The target was a DUF5666 domain-containing protein from an Acidobacteriota bacterium.

Target sequence: MRRWFTVTLVAVVLGSAINGFAHHSTSYYSKEEKDFVKLTGKVVRWEFRSPHSQLYLEAEDKDGKLVTWRFESTPSAWLLREGVKKDSLAAGDIVTVEGFPIPGQPFAWLGMVTKADGTILRPQRSSATPDWWRP

Starting minibinder: SLYLEDARATLRALRREVRRAERGEADRGEIYYLFEVAMDLIQEAVREGAPASEYIPLFREYRELARRYRRAQ

The predicted pose of the binder on its target:
């Protein structure tokens, strides 16, 4: 049976973005299965750093409008332990990203990335990673 | 080492969050995350053989930030 939430859900934030995006707490990300997102899009930027690496992904919402998502992740040293490197992603790459968003906003905790060639990039689980998510 | 570089970056972010906490603007979830990450990264640097001259200042800053945060509570 298909999971009910495999359909991509994108929230459009028009002119209401809060300048506090740079310090979103891991406690803000939803662990609810209904909020889970799986998006295919184009990498805009890959920030490989600490204390949070960041993946910026441009994807279409259900209305065909382009939205830039930010997927937040663990420190670069932790990513390296899992085989995820600075050059694992580059601007222009077409990827599919699974994540756990702040409801109604294009900000999520990164679950994993599937590259066009089938390569899986999966950061270690964190307190923001829901127990039900078993990729 | 990448552990030392990441630990320094993490301590900078933690310092910003402790300053916010001192103004009554604490993000407790992020602060606990940053303390956990900073300690782990410093310990990993020690385990891989970083010299004491590199990691002792990081432990010292860690303890200072922890003291400031507890005081801001």
């Amino acid at each position: 049976m298909r999971r009910w939430f495999t359909v991509t859900l994108v929230a459009v934030v028009l002119g209401s973005a809060i300048n506090g995006f740079a310090h979103h707490s891991t406690s803000y990300y939803s662990k609810e299965e209904k909020d889970f997102v799986k998006l295919t899009g184009k990498v805009v930027r890959w920030e490989f750093r600490s204390p949070h690496s960041q993946l910026y992904l441009e994807a279409e919402d259900k209305d065909g409008k382009l939205v830039t998502w930010r997927f937040e992740s663990t420190p670069s040293a932790w990513l390296l332990r899992e085989g995820v490197k600075k050059d694992s992603l580059a601007a222009g790459d077409i990827v599919t990203v699974e994540g756990f968003p702040i409801p109604g906003q294009p900000f999520a905790w990164l679950g994993m990335v599937t590259k066009a060639d089938g390569t899986i990039l999966r950061p270690q689980r964190s307190s923001a990673t829901p127990d039900w998510w078993r990729p | 080492s990448l552990y030392l570089e990441d630990a320094r970056a993490t301590l900078r972010a933690l310092r910003r969050e402790v300053r916010r906490a001192e103004r009554g603007e604490a993000d407790r979830g992020e602060i606990y995350y940053l303390f956990e990450v900073a300690m782990d990264l410093i310990q990993e640097a020690v385990r891989e053989g970083a010299p004491a001259s590199e990691y002792i200042p990081l432990f010292r800053e860690y303890r200072e930030l922890a003291r400031r945060y507890r005081r801001a509570q």

Every structure and binding change described here was predicted by a computational model, not measured.

## Variant 1: D6N and Y33L

In the binder's first helix, D6 hydrogen-bonded to target S50 and S76 and to the backbone of S76 and A77. In its second helix, Y33 lay against target P51 and H52 and bonded to the P51 backbone. Following D6N and Y33L, predicted affinity fell sharply relative to the starting design, which remained the current lead. No reliable bound structure emerged. Asparagine lacks aspartate's charge and leucine lacks tyrosine's ring and hydroxyl, so either swap could have removed an anchor.

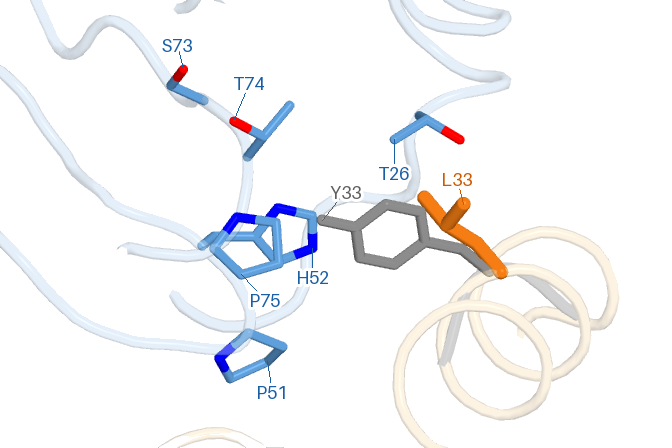
Y33L laid onto the earlier pose near target P51 and H52, with the old side chain gray, the new one orange and target residues blue. Only one of the repeated predictions is pictured each time, with dashes for its possible hydrogen bonds; the description keeps to bonds found in a majority of the models.

## Variant 2: Y33D and V37Y

Y33D replaced the same tyrosine, while V37Y enlarged a valine one turn along that rested on target P75 and W78. Our calculations indicated that the pair disfavored complex formation. The binder shifted: D33 bonded to target S127 instead, Y37 touched H52, P75 and W78, and binder D6 lost its bond to the S76 backbone. The new ring apparently could not make up for the old one.

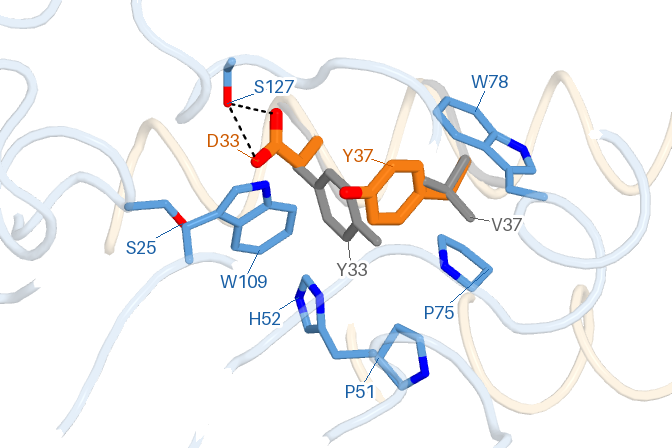
Y33D and V37Y in the new pose, with target P51, H52, P75, W78 and S127.

## Variant 3: Y3W and A13L

On the first helix, Y3 touched target A77 and A13 touched target P51. For Y3W with A13L, the model expected binding to fall. Both contacts survived in a shifted pose, and W3 also reached target R81. The contacts did not explain the decline, though either larger side chain may have seated the helix less well.

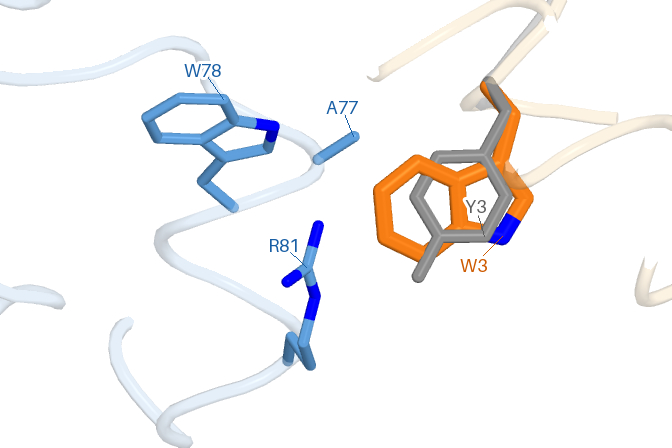
Y3W in the new pose, beside target A77, W78 and R81.

## Variant 4: Y3F and A13S

The same residues, facing target A77 and P51, each changed by one hydroxyl: Y3F removed one and A13S added one. Carrying both, the binder was about unchanged in predicted binding, and the lead stayed. The pose moved, but both contacts persisted, suggesting that these positions accepted replacements of similar size at this stage.

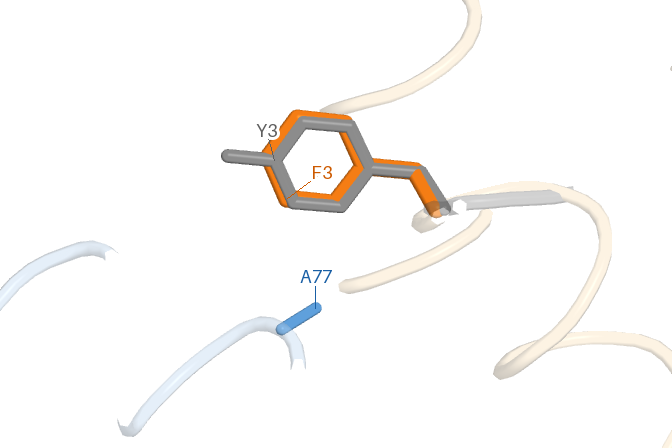
Y3F in the new pose, next to target A77.

## Variant 5: V37E and L41G

V37 covered target P75 and W78, and L41, a turn further along the second helix, grazed A77 and W78. Binding after V37E and L41G was, by prediction, greatly reduced. The model could not place the binder with confidence. A charge against a proline and an indole ring was probably costly, and glycine both removes nonpolar surface and tends to loosen helices.

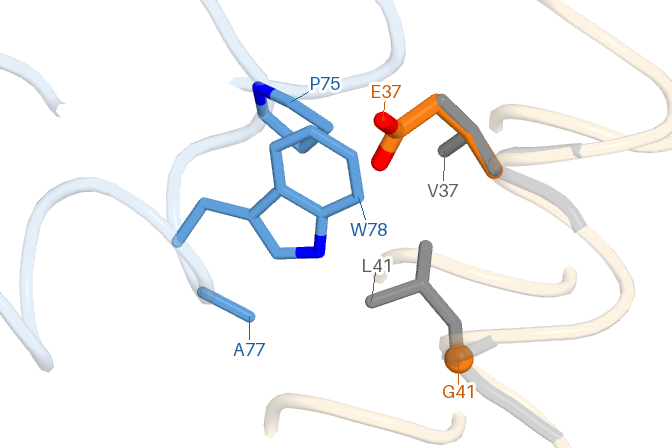
V37E and L41G laid onto the earlier pose, with target P75, A77 and W78.

## Variant 6: Y32F and D40R

On the second helix, Y32 had no lasting target contact, while D40 touched and hydrogen-bonded to target W78 and formed a salt bridge with R81. With Y32F and D40R swapped in, the design ended up a stronger predicted binder and became the current lead. In a shifted pose, F32 met target F21 and H24, and R40 kept only the packing against W78. Binder M39 and Y62 also reached target L14 and V13. Added nonpolar contact plausibly outweighed the lost bonds, though neither swap was tested alone.

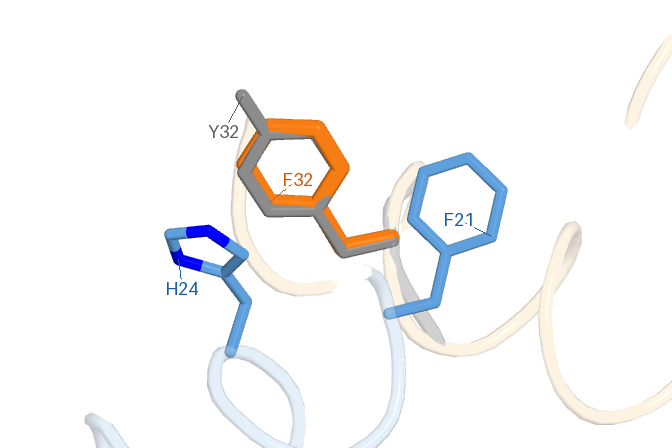
Y32F in the new pose, with target F21 and H24.

## Variant 7: A9V and Q43N

A9, in the first helix, sat against target S50, whereas Q43, in the second, had no steady partner. Following A9V and Q43N, computed affinity was roughly maintained, and neither swap was kept. V9 still met S50 and N43 found no partner. As the pose moved, binder F32 lost target F21 and M39 lost L14, while binder E30 drew away from the like-charged target E72, so losses and relief may have balanced.

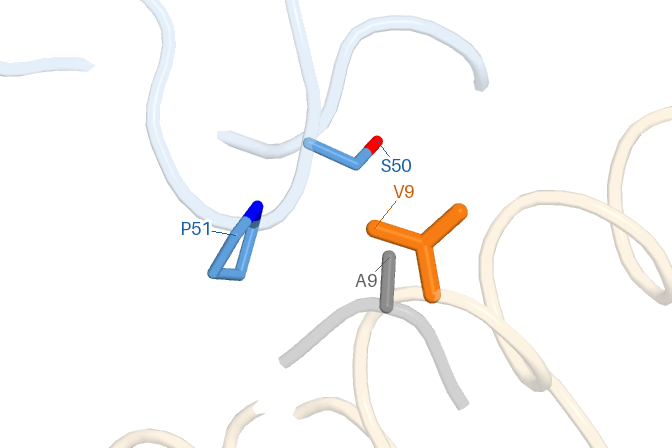
A9V beside target S50 and P51.

## Variant 8: E30Q and Q43M

Early in the second helix, E30 touched and hydrogen-bonded to target H52, close to the negative target E72. Q43 was still unpartnered. Our calculations indicated that E30Q with Q43M strongly disfavored the complex. Q30 only brushed target Y28 and H52, and M43 reached A11. Binder A9 lost target S50, and Y62 lost V13. Glutamate's pairing with the histidine may have been worth more than relief from the nearby charge.

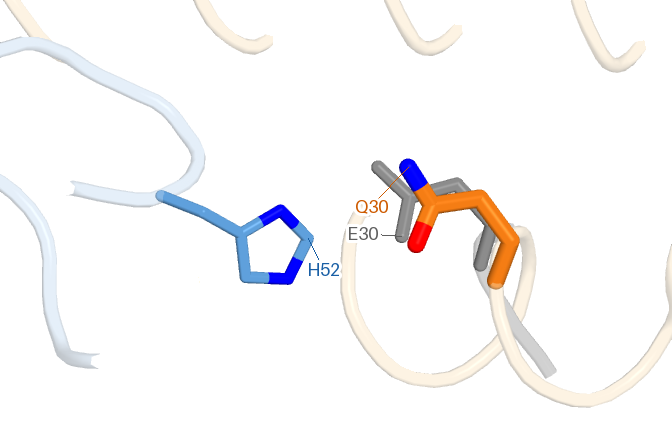
E30Q next to target H52.

## Variant 9: Y3F and E44M

In the current lead, Y3 touched target A77 and now also hydrogen-bonded to R81. E44, late in the second helix, lay against target W78, bonded to it and formed a salt bridge with R81. For Y3F with E44M, the model expected binding to fall steeply. It found no dependable pose. Y3F had been tolerated before the lead had that bond, but this pair removed the polar groups holding R81 from both positions, a likely cause.

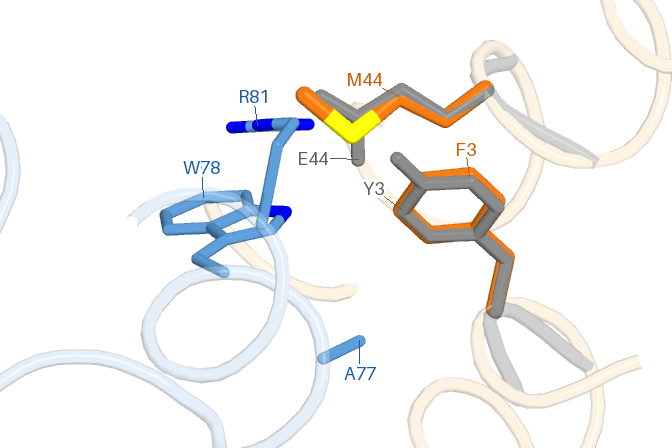
Y3F and E44M laid onto the earlier pose, with target A77, W78 and R81.

## Variant 10: E36M and L41W

On the second helix, E36 hydrogen-bonded to target S25, and L41 now nestled against P75 and W78. Carrying E36M and L41W, the binder was severely impaired in predicted binding. Its placement became uncertain. Methionine could not replace the hydrogen bond, and tryptophan may have been too bulky for the leucine's space.

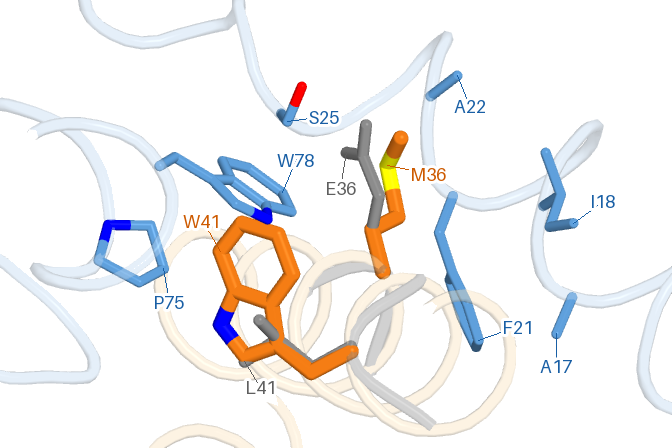
E36M and L41W laid onto the earlier pose, with target S25, P75 and W78.

## Variant 11: T10S and E44D

T10, in the first helix, touched target P51, while E44 engaged W78 and R81. Each swap removed one carbon and kept the functional group. Binding after T10S and E44D was tentatively improved in the model, and this variant became the current lead. S10 hydrogen-bonded to target S50, and D44 kept the W78 bond and R81 salt bridge. The shifted binder gave up contacts with target V13, L14 and F21, so better polar geometry was a plausible source of the gain.

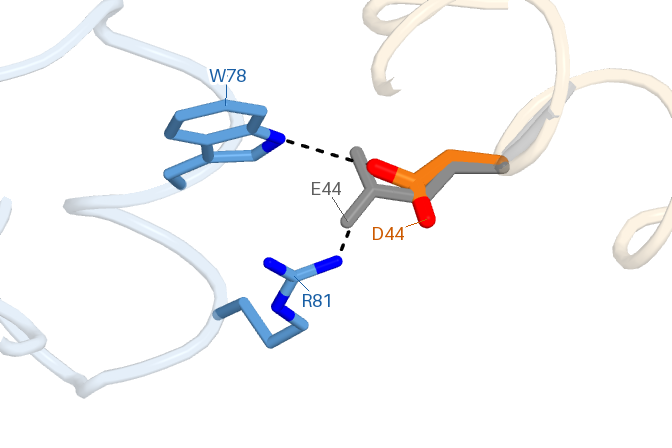
E44D in the new pose, with target W78 and R81.

## Variant 12: A9L and E30Q

A9 still rested on target S50, and E30 touched and bonded to target H52. With A9L and E30Q swapped in, the design ended up a much weaker predicted binder. Yet in the shifted pose L9 met S50, Q30 kept a hydrogen bond to H52, and binder F32 gained target F21, H24 and S25. These contacts left the drop unexplained. Both E30Q variants had now fared badly, hinting that the charge itself mattered.

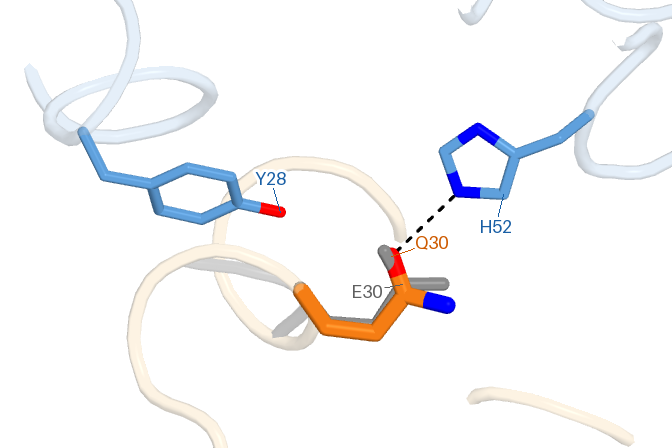
E30Q in the new pose, near target Y28 and H52.

## Variant 13: G29T, E36H and R40Y

Along the second helix, G29 skimmed target T26, E36 now only grazed S127, and R40 lay against W78. Following G29T, E36H and R40Y, predicted affinity increased, and all three passed into the new lead. T29 bonded to target S27 and touched Y28, H36 met S25, and Y40 stayed on W78. As the pose adjusted, binder D27 bonded to target Y28, F32 reached H24 and Y33 reached S25. Fuller engagement of this target loop probably helped, though no single swap could be credited.

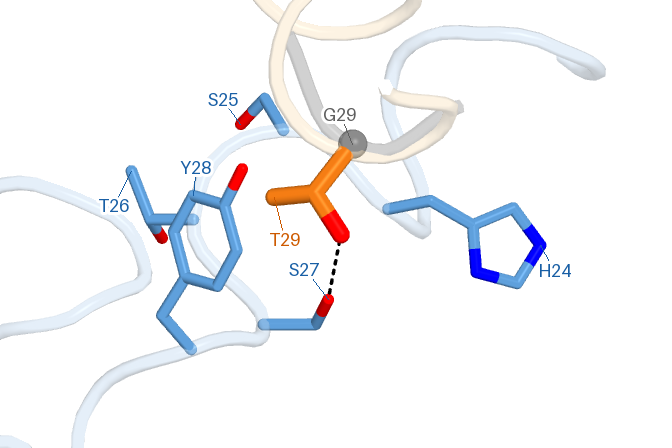
G29T in the new pose, along target residues H24 to Y28.

## Variant 14: D6V, T29F and E30G

D6 bonded to target S50, S76 and A77, T29 held S27 and Y28, and E30 paired with H52. Our calculations indicated that D6V, T29F and E30G together heavily disfavored complex formation. No trustworthy complex was found. None of the new side chains can hydrogen-bond, so three polar anchors were probably lost at once.

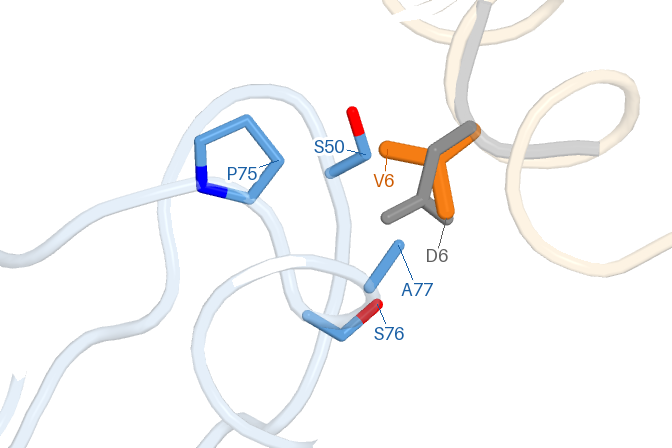
D6V laid onto the earlier pose, with target S50, S76 and A77.

## Variant 15: L2F, Y3F and D6R

At the start of the first helix, L2 touched target A77 and L80, Y3 held A77 and R81, and D6 made its cluster of hydrogen bonds. For L2F, Y3F and D6R, the model expected binding to drop sharply. It settled on no clear pose. Backbone NH groups, like those at target S76 and A77, suit a compact acceptor, so a long, positive arginine was the leading suspect.

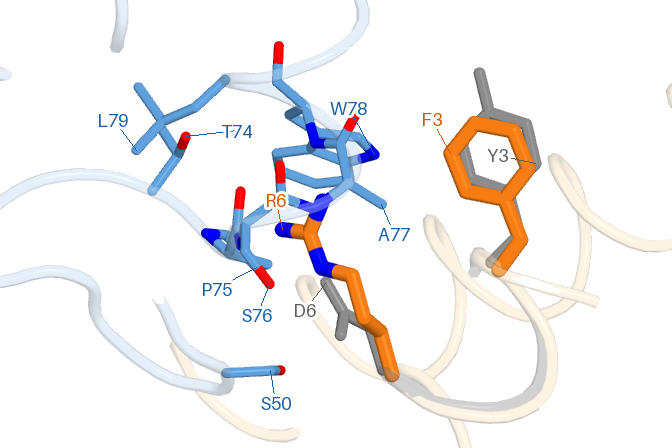
D6R and Y3F laid onto the earlier pose, with target S50, S76 and A77.

## Variant 16: Y3Q and F59W

Y3 rested on target A77 and bonded to R81, while F59, in the third helix, made only glancing contact with target L14. Carrying Y3Q and F59W, the binder was greatly impaired in modelled binding. Its position could not be established. Glutamine gave up the aromatic ring, and tryptophan might have crowded the binder's own helices, but the two effects could not be separated.

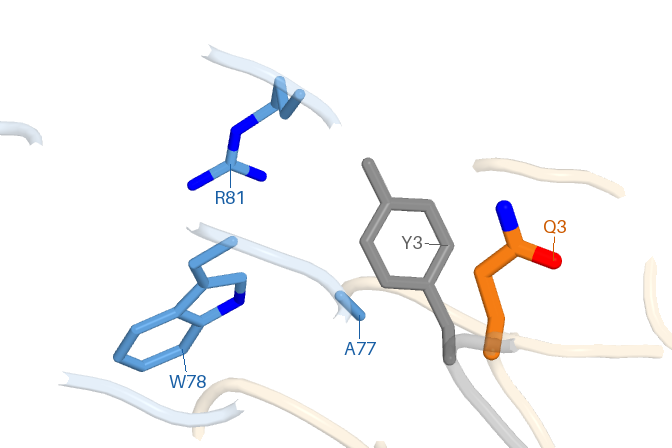
Y3Q laid onto the earlier pose, near target A77, W78 and R81.

## Variant 17: E30Y and R63L

E30 paired with target H52, and R63, in the third helix, brushed target V13. Binding after E30Y and R63L was predicted to be much reduced. Y30 touched H52 without a hydrogen bond, and L63 only skimmed target L14. Binder T29 lost its bond to target S27, and Y33 lost S25. Again, removing the carboxylate was a likely cause.

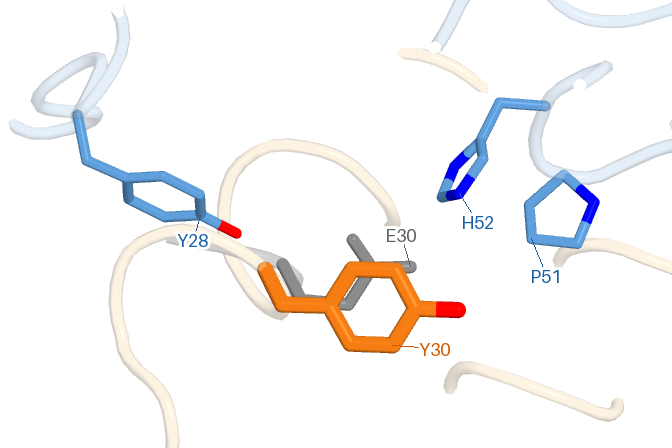
E30Y beside target Y28, P51 and H52.

## Variant 18: Y33F and Q43M

Y33 lay against target S25, P51 and H52 and bonded to the P51 backbone, while Q43 faintly touched target I18. With Y33F and Q43M swapped in, the design ended up a weaker predicted binder. F33 kept the packing and added target W109 but lost the hydrogen bond, and M43 had no steady partner. This pointed to a role for the tyrosine hydroxyl, although Q43M may have contributed.

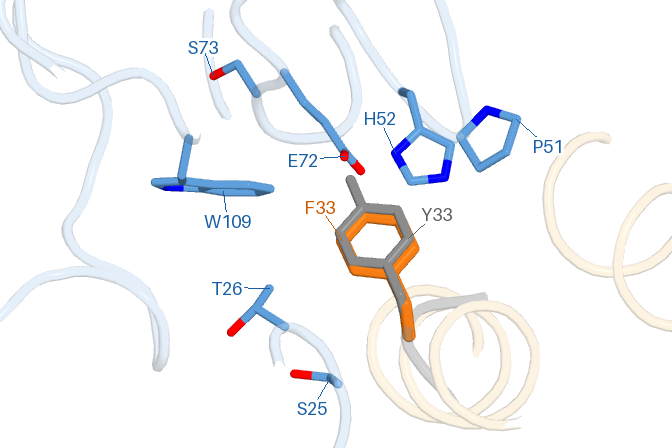
Y33F among target S25, P51, H52 and W109.

## Variant 19: E30N and Y33V

E30 and Y33 both contacted target H52, and Y33 also held S25 and P51. Following E30N and Y33V, predicted affinity decreased steeply. The model offered no convincing arrangement. Both replacements were shorter and probably left H52 without either partner.

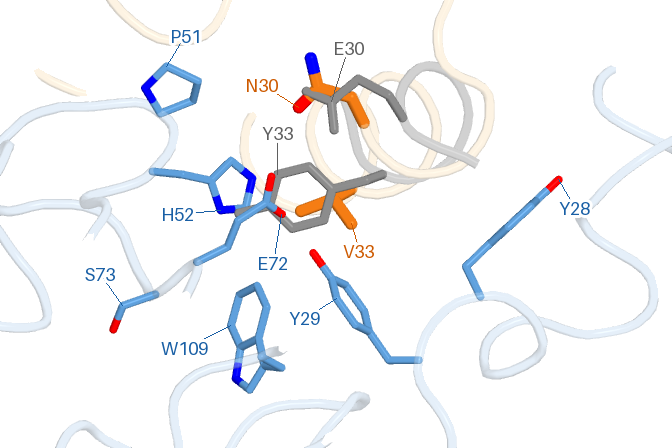
Y33V and E30N near target P51, H52 and E72.

## What the predictions favor

The best design was variant 13, which carried T10S, G29T, Y32F, E36H, D40Y (by way of arginine) and E44D. It had a confidently modelled interface and was predicted to bind far better than the starting design.

Final minibinder: SLYLEDARASLRALRREVRRAERGEADRTEIFYLFHVAMYLIQDAVREGAPASEYIPLFREYRELARRYRRAQ

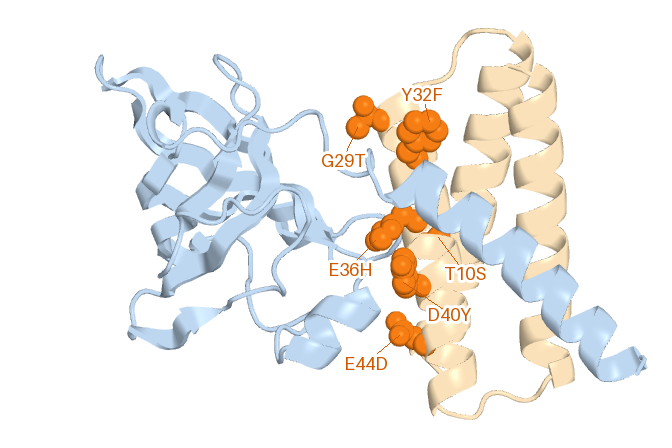
The whole final complex, with the target pale blue, the binder pale orange and side chains that differ from the start as orange spheres.

Because swaps came in groups, each position's preference remained an inference. The predictions favored three polar anchors on the binder: aspartate at 6 for target S50, S76 and A77, glutamate at 30 for H52, and tyrosine at 33 for P51 and H52. Every variant that replaced one of them lost ground.

Around target P75 and W78, they favored medium-sized nonpolar residues at binder 37 and 41, with tyrosine at 40. An acid at 44 and tyrosine at 3 held target R81, and leucine at 2 covered A77 and L80. Small side chains at binder 9, 10 and 13 suited target S50 and P51, with serine at 10 supplying a hydrogen bond. Binder D27, T29, F32 and H36 engaged the target loop from H24 to Y28, while F32, F35 and M39 covered target F21 and I18.

The predictions argued against stripping an anchor's charge or hydroxyl, placing a charge at 37, putting glycine or tryptophan at 41, or leaving target R81 without a polar partner. Added bulk on the first helix brought no predicted gain, and new contacts did not make up for a lost anchor.